Scientist: Which surface of the target does this nanobody cover?

Colleague: The target is a Roadblock/LAMTOR2 domain-containing protein from an unclassified Chloroflexota bacterium. The binder lies across an exposed, largely hydrophobic loop, the neighbouring strands and helices, and the N-terminus. All structures and binding effects here are computed, not measured.

Scientist: The target sequence is MKEVQRIIRELGASEGFSTVVLTDASGLPMATSEDFEAAQALAAIVAEVLRVAQRAGERLDMTDLTEIMLLSQDAQRGVLYRQFQAGERHLVLAMVIQPNHAYWQATSQIIQQIQQLLWK

The starting nanobody, numbered sequentially along its chain, is EVQLVESGGGLVQPGGSLRLSCAASGGTDDIYSMGWFRQAPGKEREFVAAILWDNGLTAYADSVKGRFTISADNSKNTAYLQMNSLKPEDTAVYYCAKMALDGRDDWGQGTLVTVSS

Predicted starting complex, target first:
Amino acid sequence: MKEVQRIIRELGASEGFSTVVLTDASGLPMATSEDFEAAQALAAIVAEVLRVAQRAGERLDMTDLTEIMLLSQDAQRGVLYRQFQAGERHLVLAMVIQPNHAYWQATSQIIQQIQQLLWK
Amino acid sequence: EVQLVESGGGLVQPGGSLRLSCAASGGTDDIYSMGWFRQAPGKEREFVAAILWDNGLTAYADSVKGRFTISADNSKNTAYLQMNSLKPEDTAVYYCAKMALDGRDDWGQGTLVTVSS
Repeated sequence: MKEVQRIIRELGASEGFSTVVLTDASGLPMATSEDFEAAQALAAIVAEVLRVAQRAGERLDMTDLTEIMLLSQDAQRGVLYRQFQAGERHLVLAMVIQPNHAYWQATSQIIQQIQQLLWK
Repeated sequence: EVQLVESGGGLVQPGGSLRLSCAASGGTDDIYSMGWFRQAPGKEREFVAAILWDNGLTAYADSVKGRFTISADNSKNTAYLQMNSLKPEDTAVYYCAKMALDGRDDWGQGTLVTVSS
């Protein structure tokens, strides 16, 4: 659906965000921001990021990990992976963020919009 | 209901070329993207290449950039992977995948590519 593509492009243009991609759990893209090469670089490691999160969760007795944040040492860049369900789909929103901006509420609203569009 | 049919695998010497095909059939065909993944023995399945259906933009894993080319024929719901300058490290079972609005994330059955001298 074109509406999901619009939502992802708008998020990527928003203050505090830049590269954004929506994928399945394997990293196959559904929608990306306009910088597709950078977006696909995020998508290419989705499965590995999720496997690492699963292994870490098992060792730490943390089930249901939904969010993984990678931060640069100076904390000026972050890479955020958020997994969620939309209908029967297991989806991952991956994005480059500025950690000092309020990102959690904006990304949660986008996830809810995607869930509503794909709920069948 | 959605079916992916891969073809084109085989045995090839280093430096050789192969072309893989993946045809999608069945179900609703609102395809967002198609892509290729591969799995070598004892390793996790890894991303190889993807193509966006609406604008034809492509992306590749670093290990295959410059050697592999993904393309699509939207009228046939088919993606192709041209693999050139093949190396023994490219030996794997190659899987096609489709992202569609109403489809499950089904894998094809895979096609074996063996690169050996």

What does the first swap, G35K in CDR1, do?

Colleague: It is expected to reduce affinity sharply. The binder's Gly35 only grazes target Leu28, and with lysine there is no reliable binding pose. A long, charged side chain probably finds no room beside that leucine.

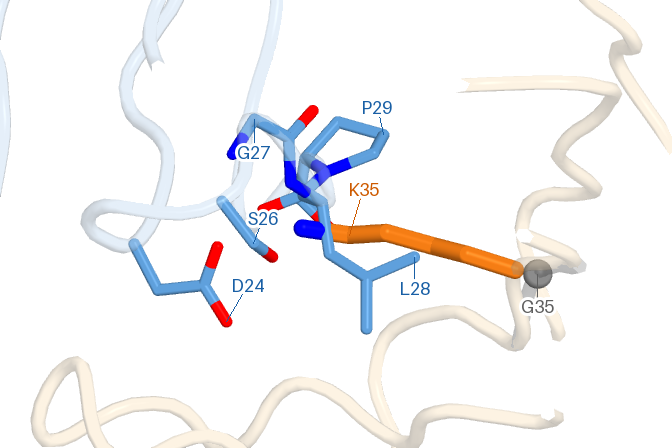
G35K overlaid on the earlier pose near Leu28 and Pro29, with the old side chain gray, the new one orange and target residues blue. Here and below, any dashes link polar atoms that lie close in one sampled model; some don't hold up in repeat predictions, and the text doesn't count them.

Scientist: And S33F, in the same loop?

Colleague: This too is expected to reduce affinity greatly. The binder's Ser33 rests against target Pro29 and hydrogen-bonds to its backbone. Phenylalanine cannot make that bond and may crowd the loop, and the variant has no dependable pose.

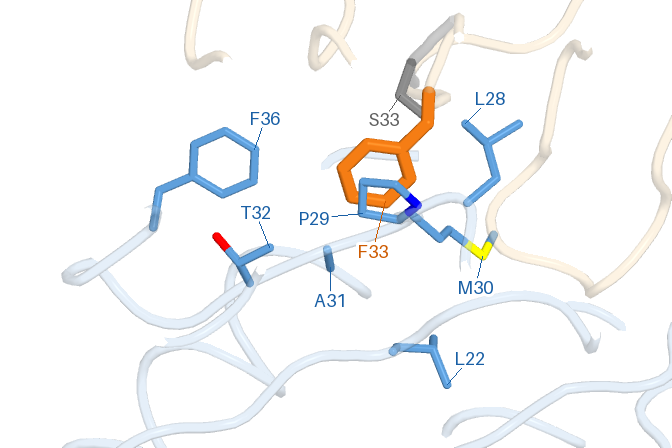
S33F overlaid on the earlier pose, near target Leu28, Pro29 and Met30.

Scientist: What about D54N in CDR2?

Colleague: Affinity is expected to stay about the same. The binder's Asp54 merely brushes target Gln5, and asparagine makes no lasting contact, so the charge seems to matter little in this design. We keep aspartate.

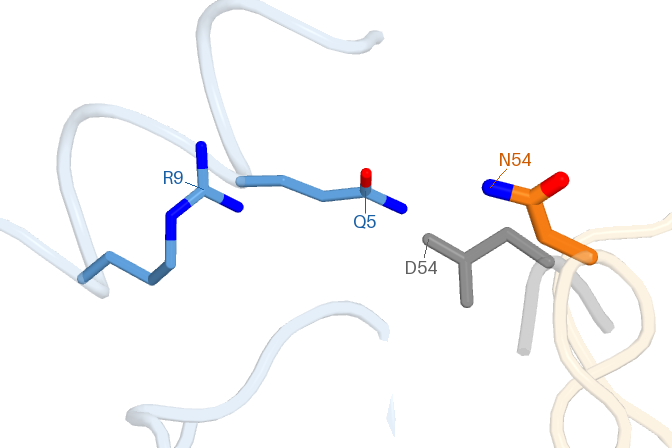
D54N with target Gln5 and Arg9.

Scientist: How does L52S fare, also in CDR2?

Colleague: It is expected to reduce affinity substantially. The binder's Leu52 nestles against target Pro29 and Phe36, whereas serine yields no convincing pose. A small polar group presumably cannot cover those two nonpolar rings.

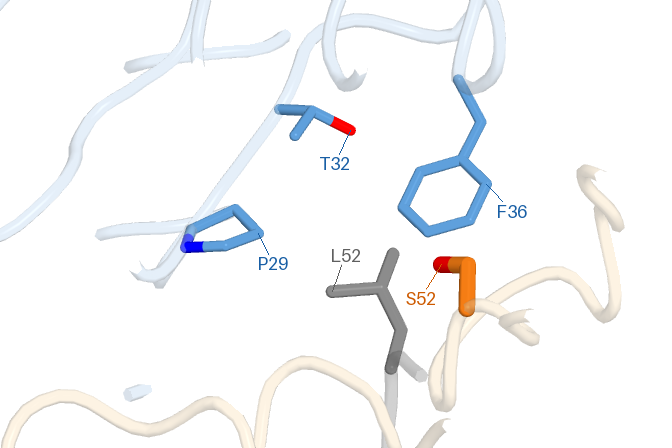
L52S with target Pro29, Thr32 and Phe36.

Scientist: Back in CDR1, what happens with Y32H?

Colleague: That swap is expected to reduce affinity. The binder's Tyr32 contacts target Met1 and Met30 and hydrogen-bonds to the Met1 backbone. Histidine retains only the packing against Met1, suggesting that its smaller ring lacks the reach.

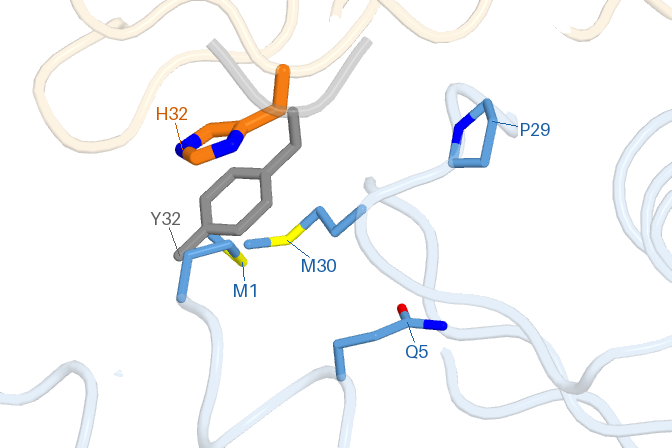
Y32H with target Met1, Gln5, Pro29 and Met30.

Scientist: What does S33L do?

Colleague: Leucine is expected to reduce affinity markedly, and no trustworthy pose emerges. Like phenylalanine, it adds bulk and lacks the hydroxyl that serine offers the backbone of target Pro29.

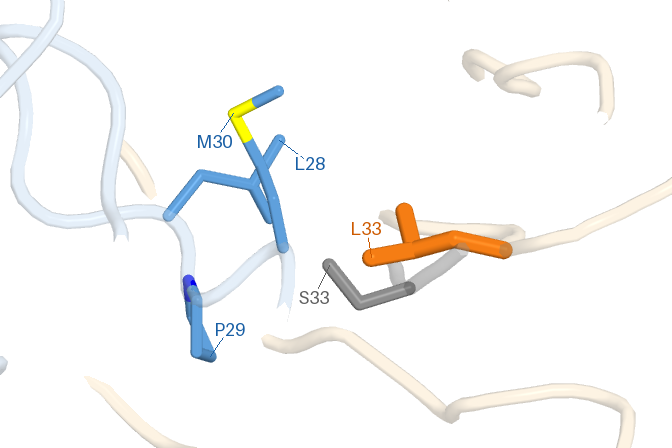
S33L overlaid on the earlier pose, near target Leu28, Pro29 and Met30.

Scientist: And S33G, which removes the side chain?

Colleague: Glycine is also expected to reduce affinity greatly, again without a reliable pose. Crowding therefore cannot be the whole explanation. All three replacements lack serine's hydroxyl, which points to the bond with target Pro29.

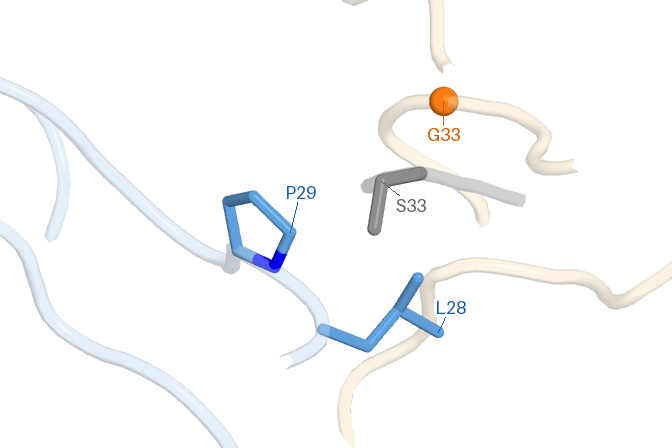
S33G with target Leu28 and Pro29.

Scientist: What about N55E in CDR2?

Colleague: It is expected to enhance affinity, and becomes the running best. The binder's Asn55 has no stable partner, but glutamate hydrogen-bonds to target Gln5 and forms a salt bridge with Arg9. Its length and negative charge appear to suit that helix, even though binder Glu44 loses its packing against target Arg51.

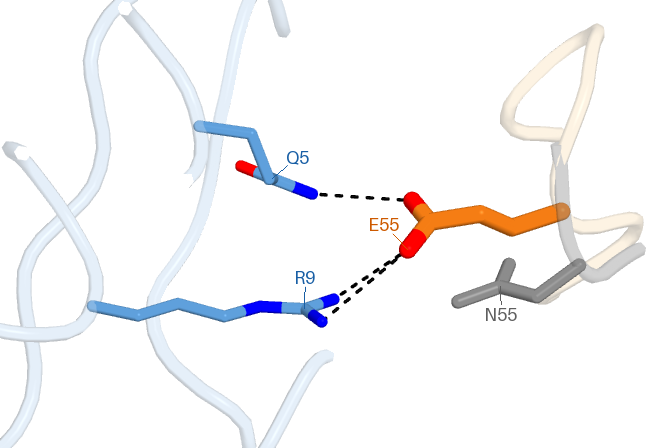
N55E with target Gln5 and Arg9.

Scientist: With Glu55 in place, what does M99I in CDR3 do?

Colleague: This swap is expected to enhance affinity further, so it joins the running best. Methionine touches target Asp24, Leu28, Pro29 and Met30, and isoleucine keeps all but Pro29. Elsewhere, binder Ile31 and Leu101 gain backbone hydrogen bonds to target Lys2 and Arg89 respectively, and binder Tyr32 reaches target Val4. Binder Asp106 loses a salt bridge with Arg89. The stiffer, branched side chain may help seat the surrounding loops.

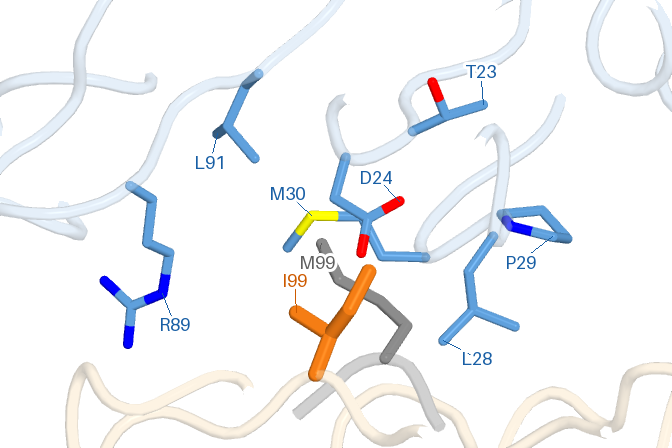
M99I with target Asp24, Leu28, Pro29 and Met30.

Scientist: How does D54W compare with that design?

Colleague: It is expected to reduce affinity. In the running best, binder Asp54 now lies against target Lys2 and forms a salt bridge with it. Tryptophan finds no steady partner. Binder Ile31 and Tyr32 also let go of Lys2, and Tyr32 trades target Val4 for Met1, so the swap seems to unsettle the hold on the N-terminus.

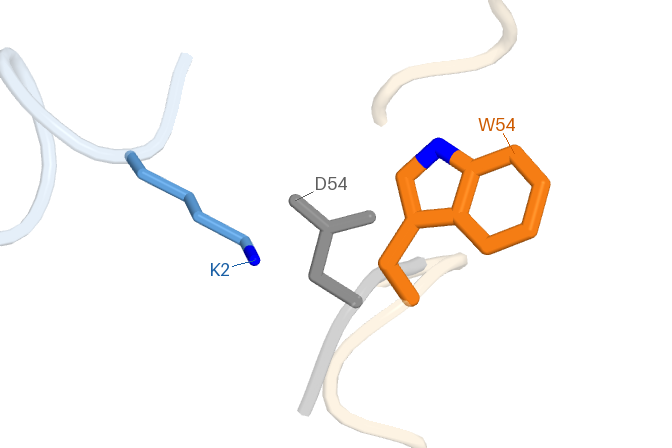
D54W with target Lys2.

Scientist: And A50V, at the start of CDR2?

Colleague: Valine is expected to enhance affinity, and is carried into the running best. The binder's Ala50 touches only target Pro29, while valine also reaches Leu28 and Phe36. Its two extra methyl groups plausibly fill a hydrophobic gap. Binder Leu101 gains contact with target Leu118 as well.

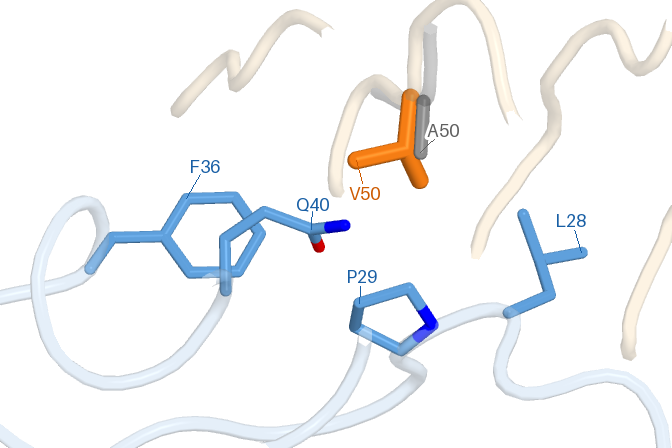
A50V with target Leu28, Pro29, Phe36 and Gln40.

Scientist: What happens with L57Y, further along that loop?

Colleague: It is expected to reduce affinity. Both leucine and tyrosine lean on target Phe36, but with tyrosine, binder Val50 loses Phe36, Leu52 loses target Thr32, and Tyr32 loses target Leu118. A new contact between binder Asp30 and target Lys2 apparently does not compensate. The larger ring may disturb its neighbours' fit.

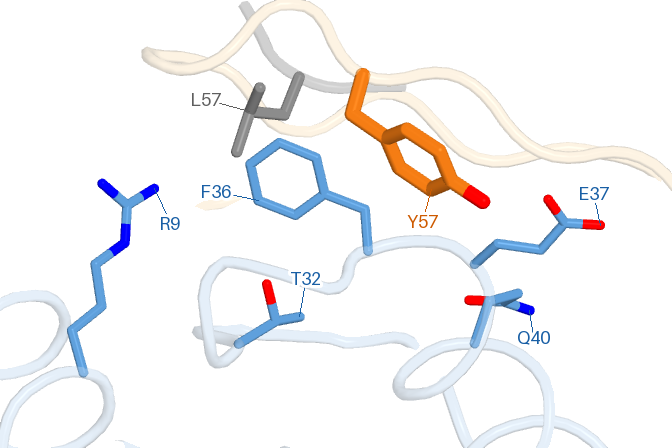
L57Y with target Thr32, Phe36 and Gln40.

Scientist: What about E55W?

Colleague: This is expected to reduce affinity severely. Tryptophan still lies against target Gln5 and Arg9, but cannot replace glutamate's salt bridge with the arginine. Binder Tyr32 and Val50 also lose target Leu118 and Phe36 respectively. Alongside the asparagine comparison, that suggests this site rewards negative charge more than contact alone.

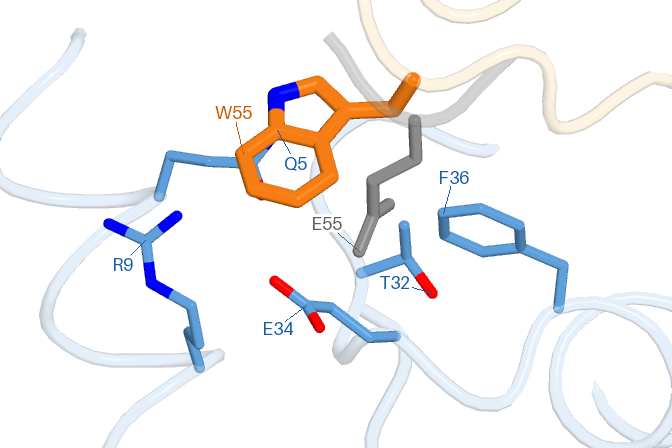
E55W near target Gln5 and Arg9, with the old binder overlaid on the new pose.

Scientist: And A100N in CDR3?

Colleague: Asparagine is expected to reduce affinity considerably. The binder's Ala100 hydrogen-bonds through its backbone to target Arg89, while asparagine has no persistent contact. Binder Tyr32 loses target Val4 and Leu118, and framework Phe37 loses target Ser26. Since the lost bond uses the backbone, the side chain probably acts indirectly, by changing the loop's shape.

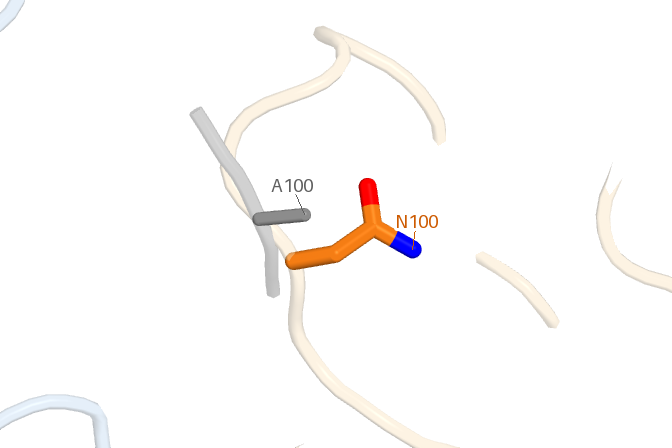
A100N, with no target residue close enough to be drawn.

Scientist: How does S33I fare in the running best?

Colleague: It is expected to reduce affinity steeply, leaving no credible pose. Serine still bonds to the backbone of target Pro29 in this design, and isoleucine, like the other replacements, has no hydroxyl to do so.

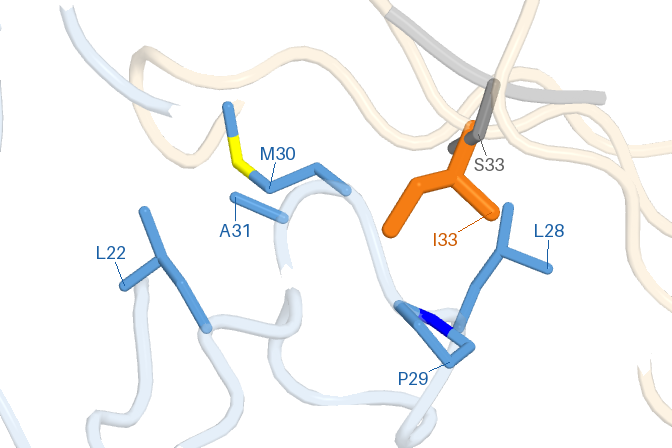
S33I overlaid on the earlier pose, near target Leu28, Pro29 and Met30.

Scientist: What does I31D do in CDR1?

Colleague: The swap is expected to reduce affinity by a wide margin. The binder's Ile31 makes a backbone hydrogen bond to target Lys2, whereas aspartate only skims Met1, and the pose shifts. Binder Tyr32 loses target Lys2, Val4 and Met30, while binder Phe47, Leu52 and Leu101 pick up target Leu28, Ala31 and Val4 respectively. Isoleucine may support CDR1's shape, though the contacts do not establish that.

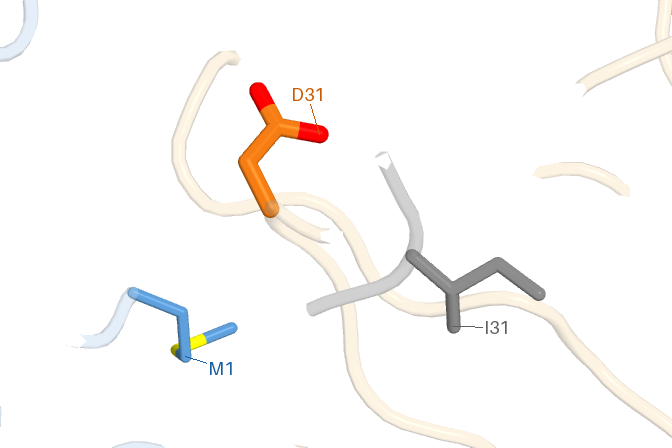
I31D near target Met1, with the old binder overlaid on the new pose.

Scientist: What about I99Y in CDR3?

Colleague: Tyrosine is expected to reduce affinity greatly. It keeps target Leu28 and Met30 and adds a hydrogen bond to Arg89, but gives up Asp24. Binder Ile31 and Tyr32 lose Lys2, Tyr32 slips from Val4 to Met1, and binder Glu44 regains packing against target Arg51. The bulky ring likely alters how the binder sits, at a cost the new bond cannot repay.

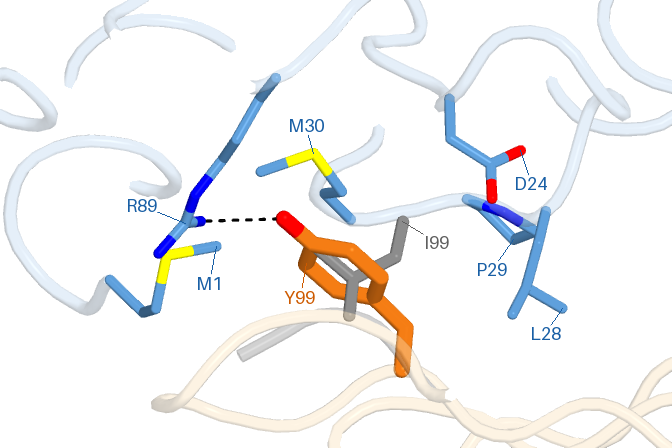
I99Y with target Asp24, Leu28, Met30 and Arg89.

Scientist: And I99P?

Colleague: Proline is expected to reduce affinity heavily too. It touches target Asp24, Leu28 and Met30 just as isoleucine does, so its own contacts do not explain the result. CDR1 again loses target Lys2 and Val4, although binder Tyr32, Ser33 and Val50 gain packing with target Met1, Pro29 and Gln40 respectively. Proline's constrained backbone may distort CDR3 and its neighbouring loop.

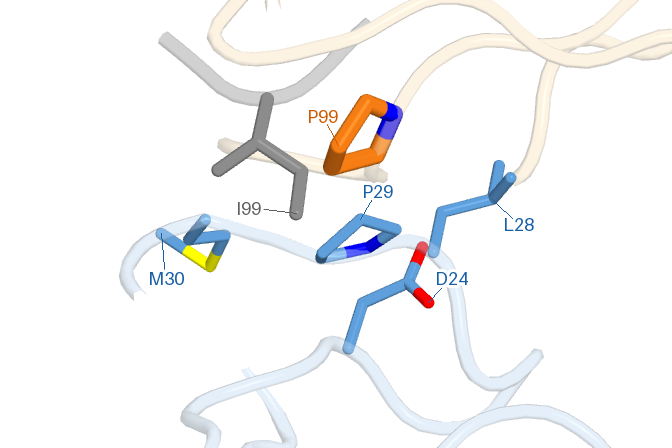
I99P with target Asp24, Leu28, Pro29 and Met30.

Scientist: Which design comes out best overall?

Colleague: The one combining N55E, M99I and A50V, which is expected to enhance affinity greatly over the start and has a confidently predicted interface. Its sequence is EVQLVESGGGLVQPGGSLRLSCAASGGTDDIYSMGWFRQAPGKEREFVAVILWDEGLTAYADSVKGRFTISADNSKNTAYLQMNSLKPEDTAVYYCAKIALDGRDDWGQGTLVTVSS

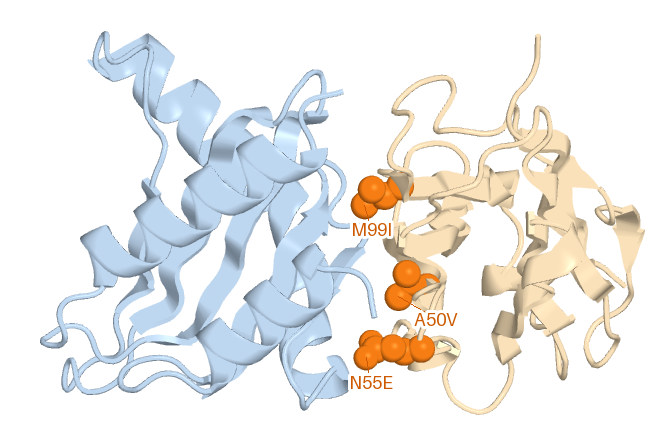
The final complex, with the target pale blue, the binder pale orange and the side chains that differ from the start as orange spheres.

Scientist: So what does this target want from a binder?

Colleague: The predictions favor close hydrophobic packing around target Leu28, Pro29, Met30 and Phe36, supplied by binder Val50, Leu52, Leu57 and Ile99, with Tyr32 spanning Met30 and the N-terminus. They favor serine at binder position 33 for the Pro29 backbone, and acidic residues at 55 and, less decisively, 54 for target Arg9 and Lys2. Binder Ile31 and Ala100 are best retained, with their backbones bonding to target Lys2 and Arg89.

The predictions disfavor replacing Ser33, putting lysine at 35 or aspartate at 31, and placing smaller polar residues at 32 or 52. Large aromatics at 54, 55, 57 or 99 are also to be avoided, as are proline at 99 and asparagine at 100. They favor modest, well-matched side chains that leave the neighbouring contacts intact.